# Substitutions in a minibinder against the glutamine amidotransferase domain of GMP synthase

The target was the type-1 glutamine amidotransferase domain of glutamine-hydrolyzing GMP synthase from Exiguobacterium sibiricum.

Target sequence: MILVLDFGGQYNQLITRRIRDLGVYSELHSHKITAAEVKDIAPAGIIFSGGPRSVYAEDAYRCDPEIFDLGIPIFGICYGMQLMSQHFGGTVERAGHREYGKATLTLNDPSPMYANLPLEQTVWMSHSDLVTSVPNGFVVDGTNVSCPIASIKNEELKMYGVQYHPEVNHTMFGKELLKNFLFEVCQCTGD

Starting minibinder, 83 residues: SMEAMRLLRQIMRLEKALQAKFAELKKAMARVRELKAAGGPENAAALARAEKELERIFHQIDDIVVRETNVMDELEEVIRREQ

Predicted structure:
Amino acid sequence: MILVLDFGGQYNQLITRRIRDLGVYSELHSHKITAAEVKDIAPAGIIFSGGPRSVYAEDAYRCDPEIFDLGIPIFGICYGMQLMSQHFGGTVERAGHREYGKATLTLNDPSPMYANLPLEQTVWMSHSDLVTSVPNGFVVDGTNVSCPIASIKNEELKMYGVQYHPEVNHTMFGKELLKNFLFEVCQCTGD
Amino acid sequence: SMEAMRLLRQIMRLEKALQAKFAELKKAMARVRELKAAGGPENAAALARAEKELERIFHQIDDIVVRETNVMDELEEVIRREQ
Repeated sequence: MILVLDFGGQYNQLITRRIRDLGVYSELHSHKITAAEVKDIAPAGIIFSGGPRSVYAEDAYRCDPEIFDLGIPIFGICYGMQLMSQHFGGTVERAGHREYGKATLTLNDPSPMYANLPLEQTVWMSHSDLVTSVPNGFVVDGTNVSCPIASIKNEELKMYGVQYHPEVNHTMFGKELLKNFLFEVCQCTGD
Repeated sequence: SMEAMRLLRQIMRLEKALQAKFAELKKAMARVRELKAAGGPENAAALARAEKELERIFHQIDDIVVRETNVMDELEEVIRREQ
């Protein structure tokens, strides 16, 4: 079972469908879910969705910070990566220009999220903010010319983040990335 | 099959619509840049309108991406059933 936290993004329902298509049960829950509720659900992994807000805004959607202490694998997508980065001491800033469309991701020493995937890939970008410093305990394993911190890993905590959108068809290997999270990182079984 | 070809044609139409929206986006971004460079309170209303138009175009692009993803998923299911 995979828990998806909804931070208000336009693509959020695609995440749950992708997981279901891979044969894994998932539930979409509000970002307001508590760490106690997450612990009771006992998911094999958590996915933080994208969202339209900025993590540095007063009205930003946030999660219960104790969720990061539960020992559950976490994969942050777009806004979700930014929220996770902020939690671990990274910085998030407005880009001078909104990033959108197809972009090239270049991998370096990639995490298990990229098992059997090419070191250079086409991904879909759609964001106005970006992570500008690496969060504590994380390493950058993917870059783009306009987004130097495009993919981050912490293999010890099993926490990963990407600035691009694996849930849409314009990210060439998005289904395979999600498959690797479910089966390599979270150790899910296809029901 | 006819079902698979119908879905493929729909994907092609959505990609064409997406490319048209990229052209609109390029123009809208240029307009926002011009108004920001000009600055001043006399351009504030025009800048606000241009930024609102830019957001509308981004939402439309995202809607096309969602629709195309849905159709691609349906096409893949049809191909799988027919194998």

The site consisted largely of target loops, bearing Q10 and Y11, H97 to G101, S126, and E167 to H170. A strand supplied W124, and helices contributed L14 and the basic residues R17, R18 and K175. The binder met this surface with two helices. All structures and binding effects described here were computed, not measured.

## The N169 and Y100 loops

The double substitution E15K+T69Y was predicted to be strongly deleterious relative to the starting design. Binder E15, on helix 1, had hydrogen-bonded to target H170. T69, on helix 2, had rested against target L14 and V168 while hydrogen-bonding to both backbone and side chain of N169. The variant could not be placed reliably on the target, so either the charge reversal or the bulky tyrosine may have been responsible.

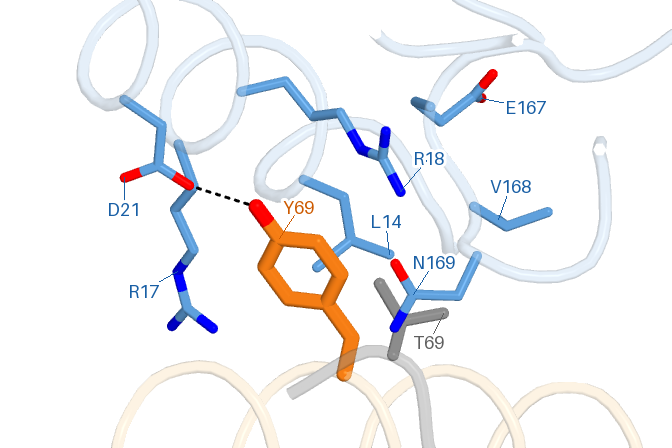
T69Y near target L14, V168 and N169, with the old side chain in gray, the new one in orange and target residues in blue. The close-ups each come from a single predicted structure, whose polar contacts are dashed; only those that persist from model to model count as bonds in the text.

F22M+L25E also underperformed the start in silico by a wide margin. Both binder residues had lain against target Y100, with F22 also reaching W124. No dependable binding mode emerged. Removing a ring and adding a charge beside these aromatics plausibly spoiled a hydrophobic patch, though the two effects were not separated.

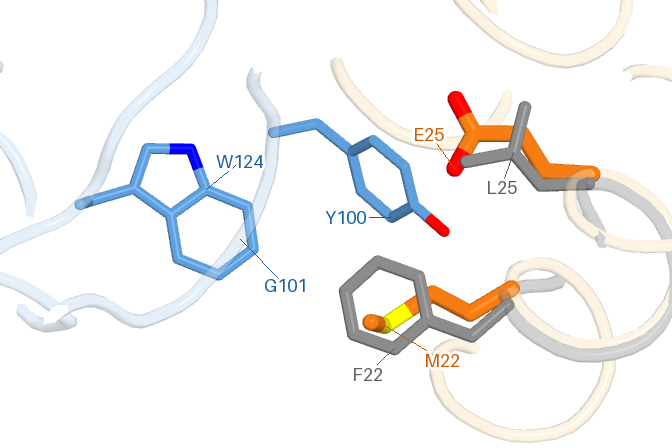
F22M+L25E overlaid on the earlier design's pose, with target Y100, G101 and W124.

With M29D, predicted affinity increased, and the variant became the running best. The helix 1 methionine had contacted target H97 and Y100, whereas the aspartate only grazed H97, and binder R33 gained a hydrogen bond to that histidine. This bond may have helped, as may a negative charge near target R98.

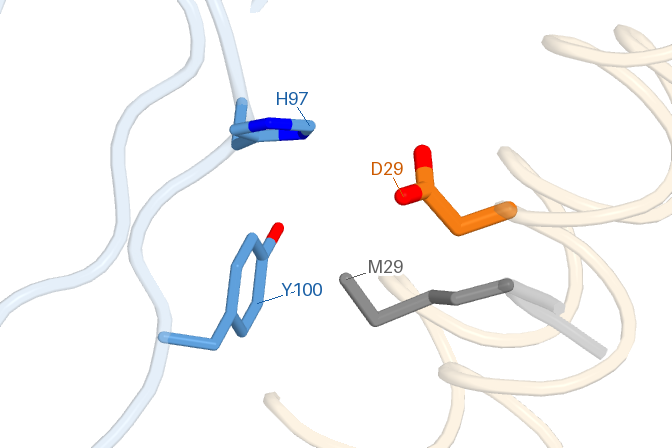
M29D beside target H97 and Y100.

## The face of helix 2

On the M29D background, F58W+N70Q was computed to be highly unfavorable. Binder F58 had leaned on target R98 and Y100, and N70 had hydrogen-bonded to target R17. Both replacements were larger and might have crowded the interface, but the modelled complex was too uncertain to show a cause.

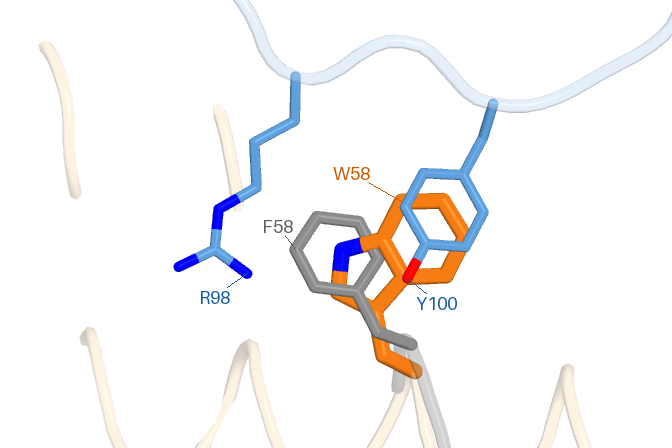
F58W superimposed on the earlier design's pose, with target R98 and Y100.

N70M alone was predicted to be neutral and was not kept. The hydrogen bond to target R17 gave way to nonpolar contact with target L14, suggesting either an even trade or a position that contributed little.

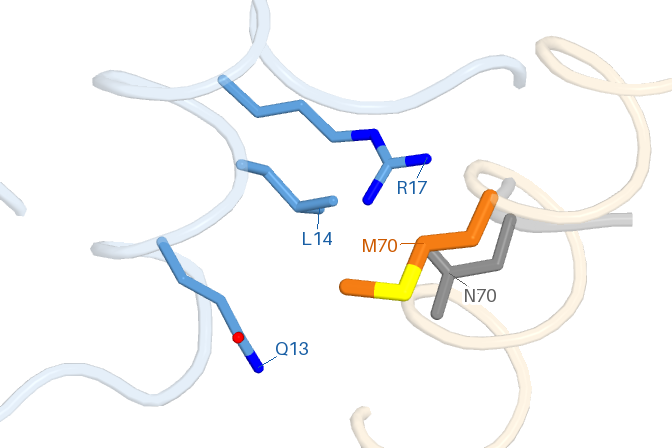
N70M among target Q13, L14 and R17.

Predicted affinity decreased sharply with D62I+V65W. Binder D62 had touched target Q10 and hydrogen-bonded to Y11 and S126, while V65 had nestled among target Y11, W124, V168 and H170. The variant had no trustworthy docked arrangement. Tryptophan could well have overfilled the space occupied by valine, although the isoleucine may have contributed too.

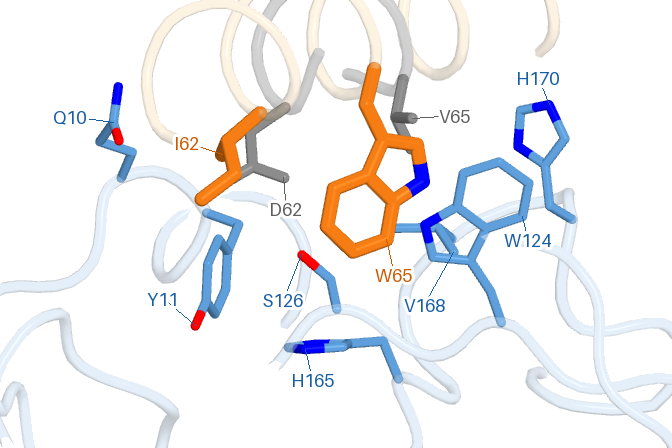
D62I+V65W with target Y11, W124, S126, V168 and H170.

F58G left predicted affinity about the same and was set aside. The ring's contacts with target R98 and Y100 were replaced by a hydrogen bond from the glycine backbone to Y100. Elsewhere, binder D73 gained a hydrogen bond to target N169, and binder E15 lost its bond to H170. The phenyl ring appeared dispensable.

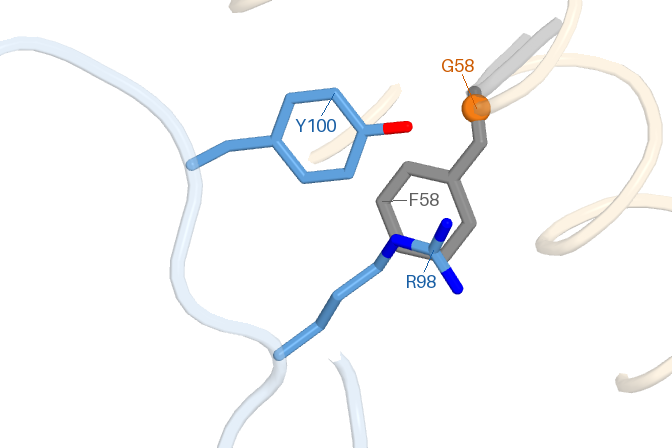
F58G next to target R98 and Y100.

D62F performed on a par with the running best in silico and was not adopted. Phenylalanine gave up the aspartate's hydrogen bonds but lay against target Y11, W124, S126, H165 and V168. Binder F58 and D63 picked up contacts, while E15 and H59 lost theirs with target H170 and Q10, respectively. Broader packing may have offset the lost polar interactions.

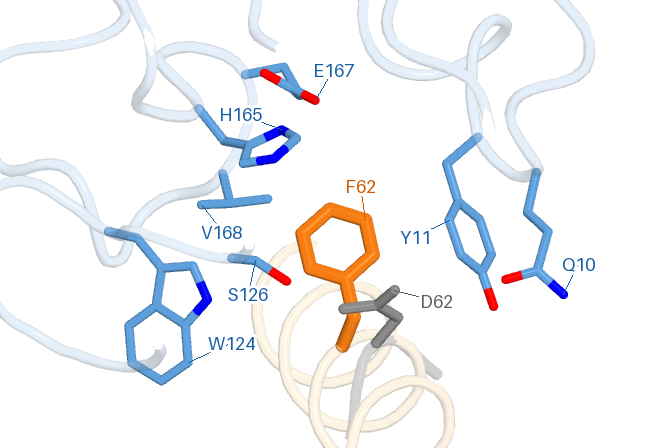
D62F surrounded by target Y11, W124, S126, H165 and V168.

## The flanks of the helix 1 contact

I11Y was predicted to be beneficial and joined M29D in the running best. The isoleucine had made no consistent contact, but the binder's new tyrosine hydrogen-bonded to target N169. Binder E68 also shifted from packing against target H170 to hydrogen-bonding with it. A longer side chain with a polar tip apparently extended the interface along this loop.

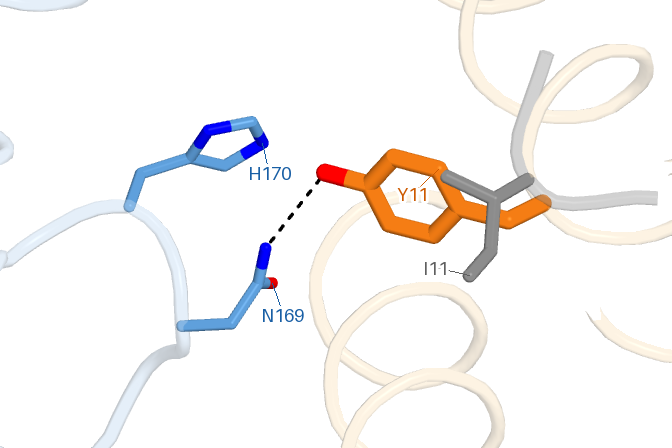
Binder substitution I11Y beside target N169 and H170.

R33Q was computed to be neutral, so arginine stayed. In the running best, binder R33 now simply rested against target H97, and glutamine did likewise. That contact did not seem to need a positive charge.

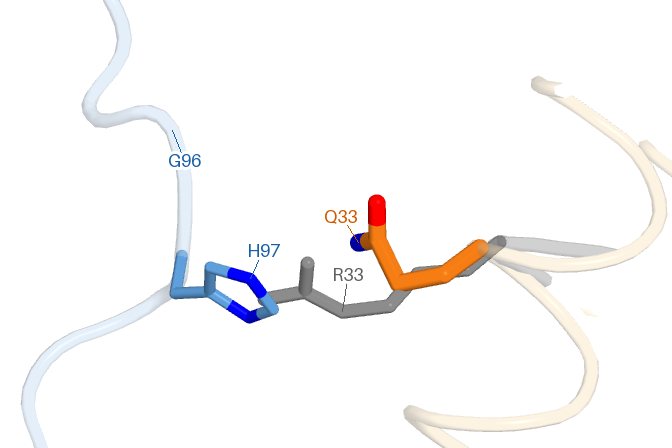
R33Q near target G96 and H97.

## The middle of helix 2

F58E+V66L outperformed the running best in silico, and both substitutions were carried forward. Glutamate stayed against target Y100, hydrogen-bonded to it and formed a salt bridge with target R98. Leucine touched target Y11 and L14, as valine had, and binder D62 now bonded to target Y11 through its backbone instead of its side chain. Charge pairing with R98 offered a plausible explanation, but fuller packing by leucine could also have mattered, and neither substitution was tested alone.

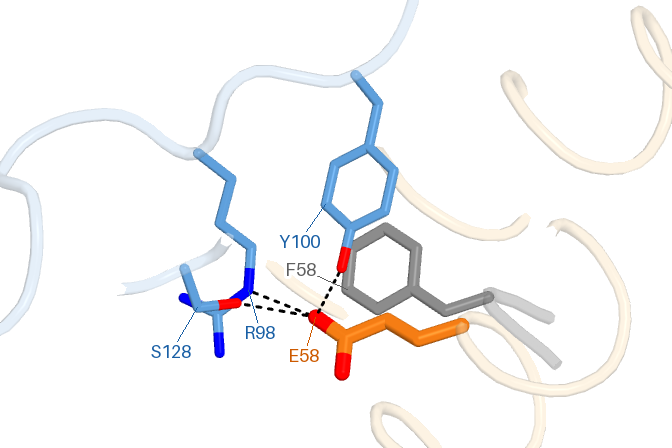
F58E with target R98, Y100 and S128.

On this new background, D62F was again predicted to be neutral and was not retained. The ring contacted target Q10, Y11, Y100 and S126, and binder I61 came against Y100. The backbone hydrogen bond to target Y11 survived while the bond to S126 disappeared, apparently another balanced exchange.

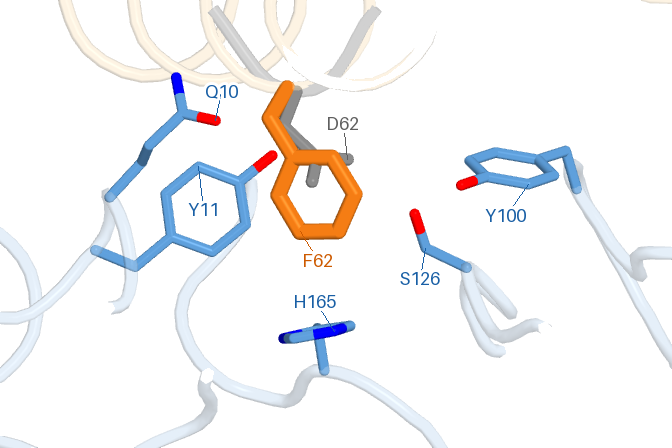
D62F amid target Q10, Y11, Y100 and S126.

## The basic patch and the neighboring Q10 loop

Predicted affinity decreased with D73I, which was dropped. The helix 2 aspartate had formed salt bridges with target R17, R18 and K175; isoleucine touched the arginines but could not balance their charge. Binder E76 gained a salt bridge to R18, but binder E77 approached the like-charged target D21, and E58 lost its hydrogen bond to target Y100. The missing carboxylate was the likeliest cause.

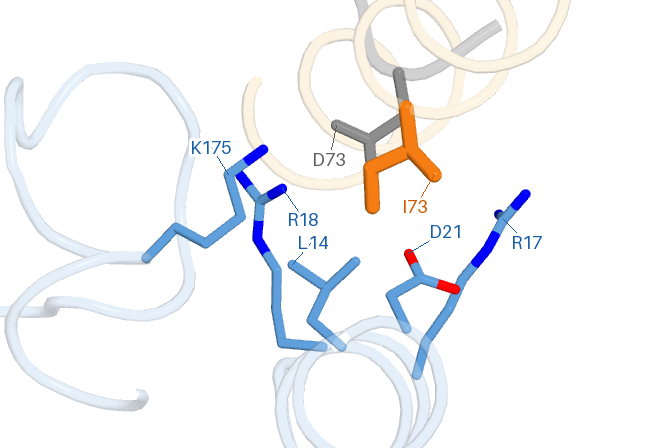
D73I facing target R17, R18, D21 and K175.

D62H made no appreciable difference to predicted affinity, and aspartate remained. Histidine lay against target Q10 and Y11, keeping the backbone bond and trading the S126 hydrogen bond for one to that tyrosine. Binder V65 lost contact with target H170. Position 62 again seemed tolerant of different chemistry.

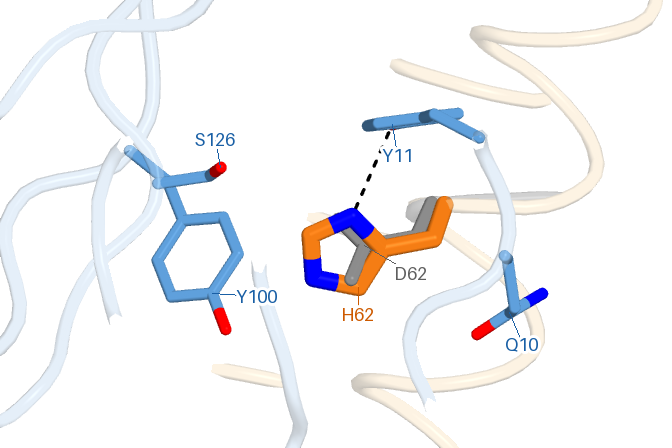
D62H alongside target Q10, Y11, Y100 and S126.

E76D was computed to be neither favorable nor unfavorable and was not taken up. The shorter acid preserved the binder's salt bridge with target K175, whose flexible side chain could presumably accommodate either length.

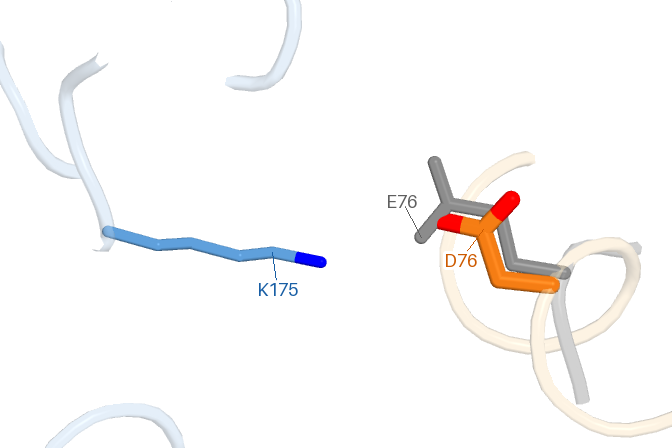
E76D opposite target K175.

## The interface as a whole

The best design overall carried I11Y+M29D+F58E+V66L. It far outperformed the start in silico, and its interface was modelled with confidence.

Final sequence: SMEAMRLLRQYMRLEKALQAKFAELKKADARVRELKAAGGPENAAALARAEKELERIEHQIDDIVLRETNVMDELEEVIRREQ

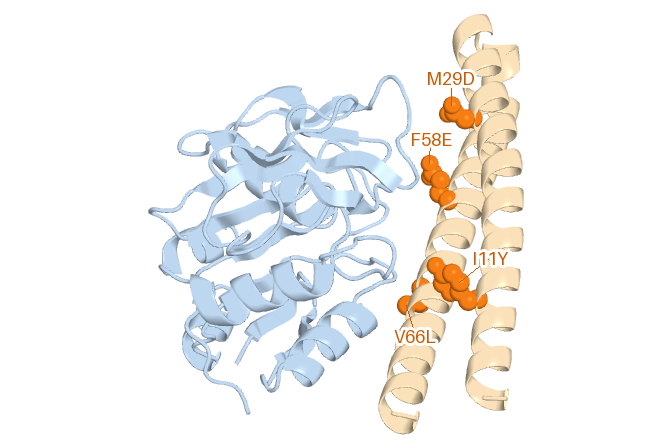
The final complex, with the target in pale blue, the binder in pale orange and side chains that differ from the start as orange spheres.

The predictions favored a hydrophobic center flanked by acids and hydrogen-bonding groups. In the center, binder L18, F22 and L25 covered the target's Y100 and W124 patch, V65 fitted against W124, V168 and H170, and L66 met target Y11 and L14. On one flank, binder D29 and E58 paired with target R98. On the other, D73 engaged target R17, R18 and K175, supported by either acid at position 76. The target's N169 and H170 were served by polar partners: tyrosine at binder position 11, glutamate at 15 and 68, and threonine at 69. Binder positions 33, 62 and 70 tolerated the single substitutions tried.

The predictions argued most directly against replacing the acid at 73 with a hydrophobic residue. On the weaker evidence of paired substitutions, they also discouraged larger aromatics at 58, 65 and 69, a positive charge at 15, and loss of the ring at 22 together with a charge at 25.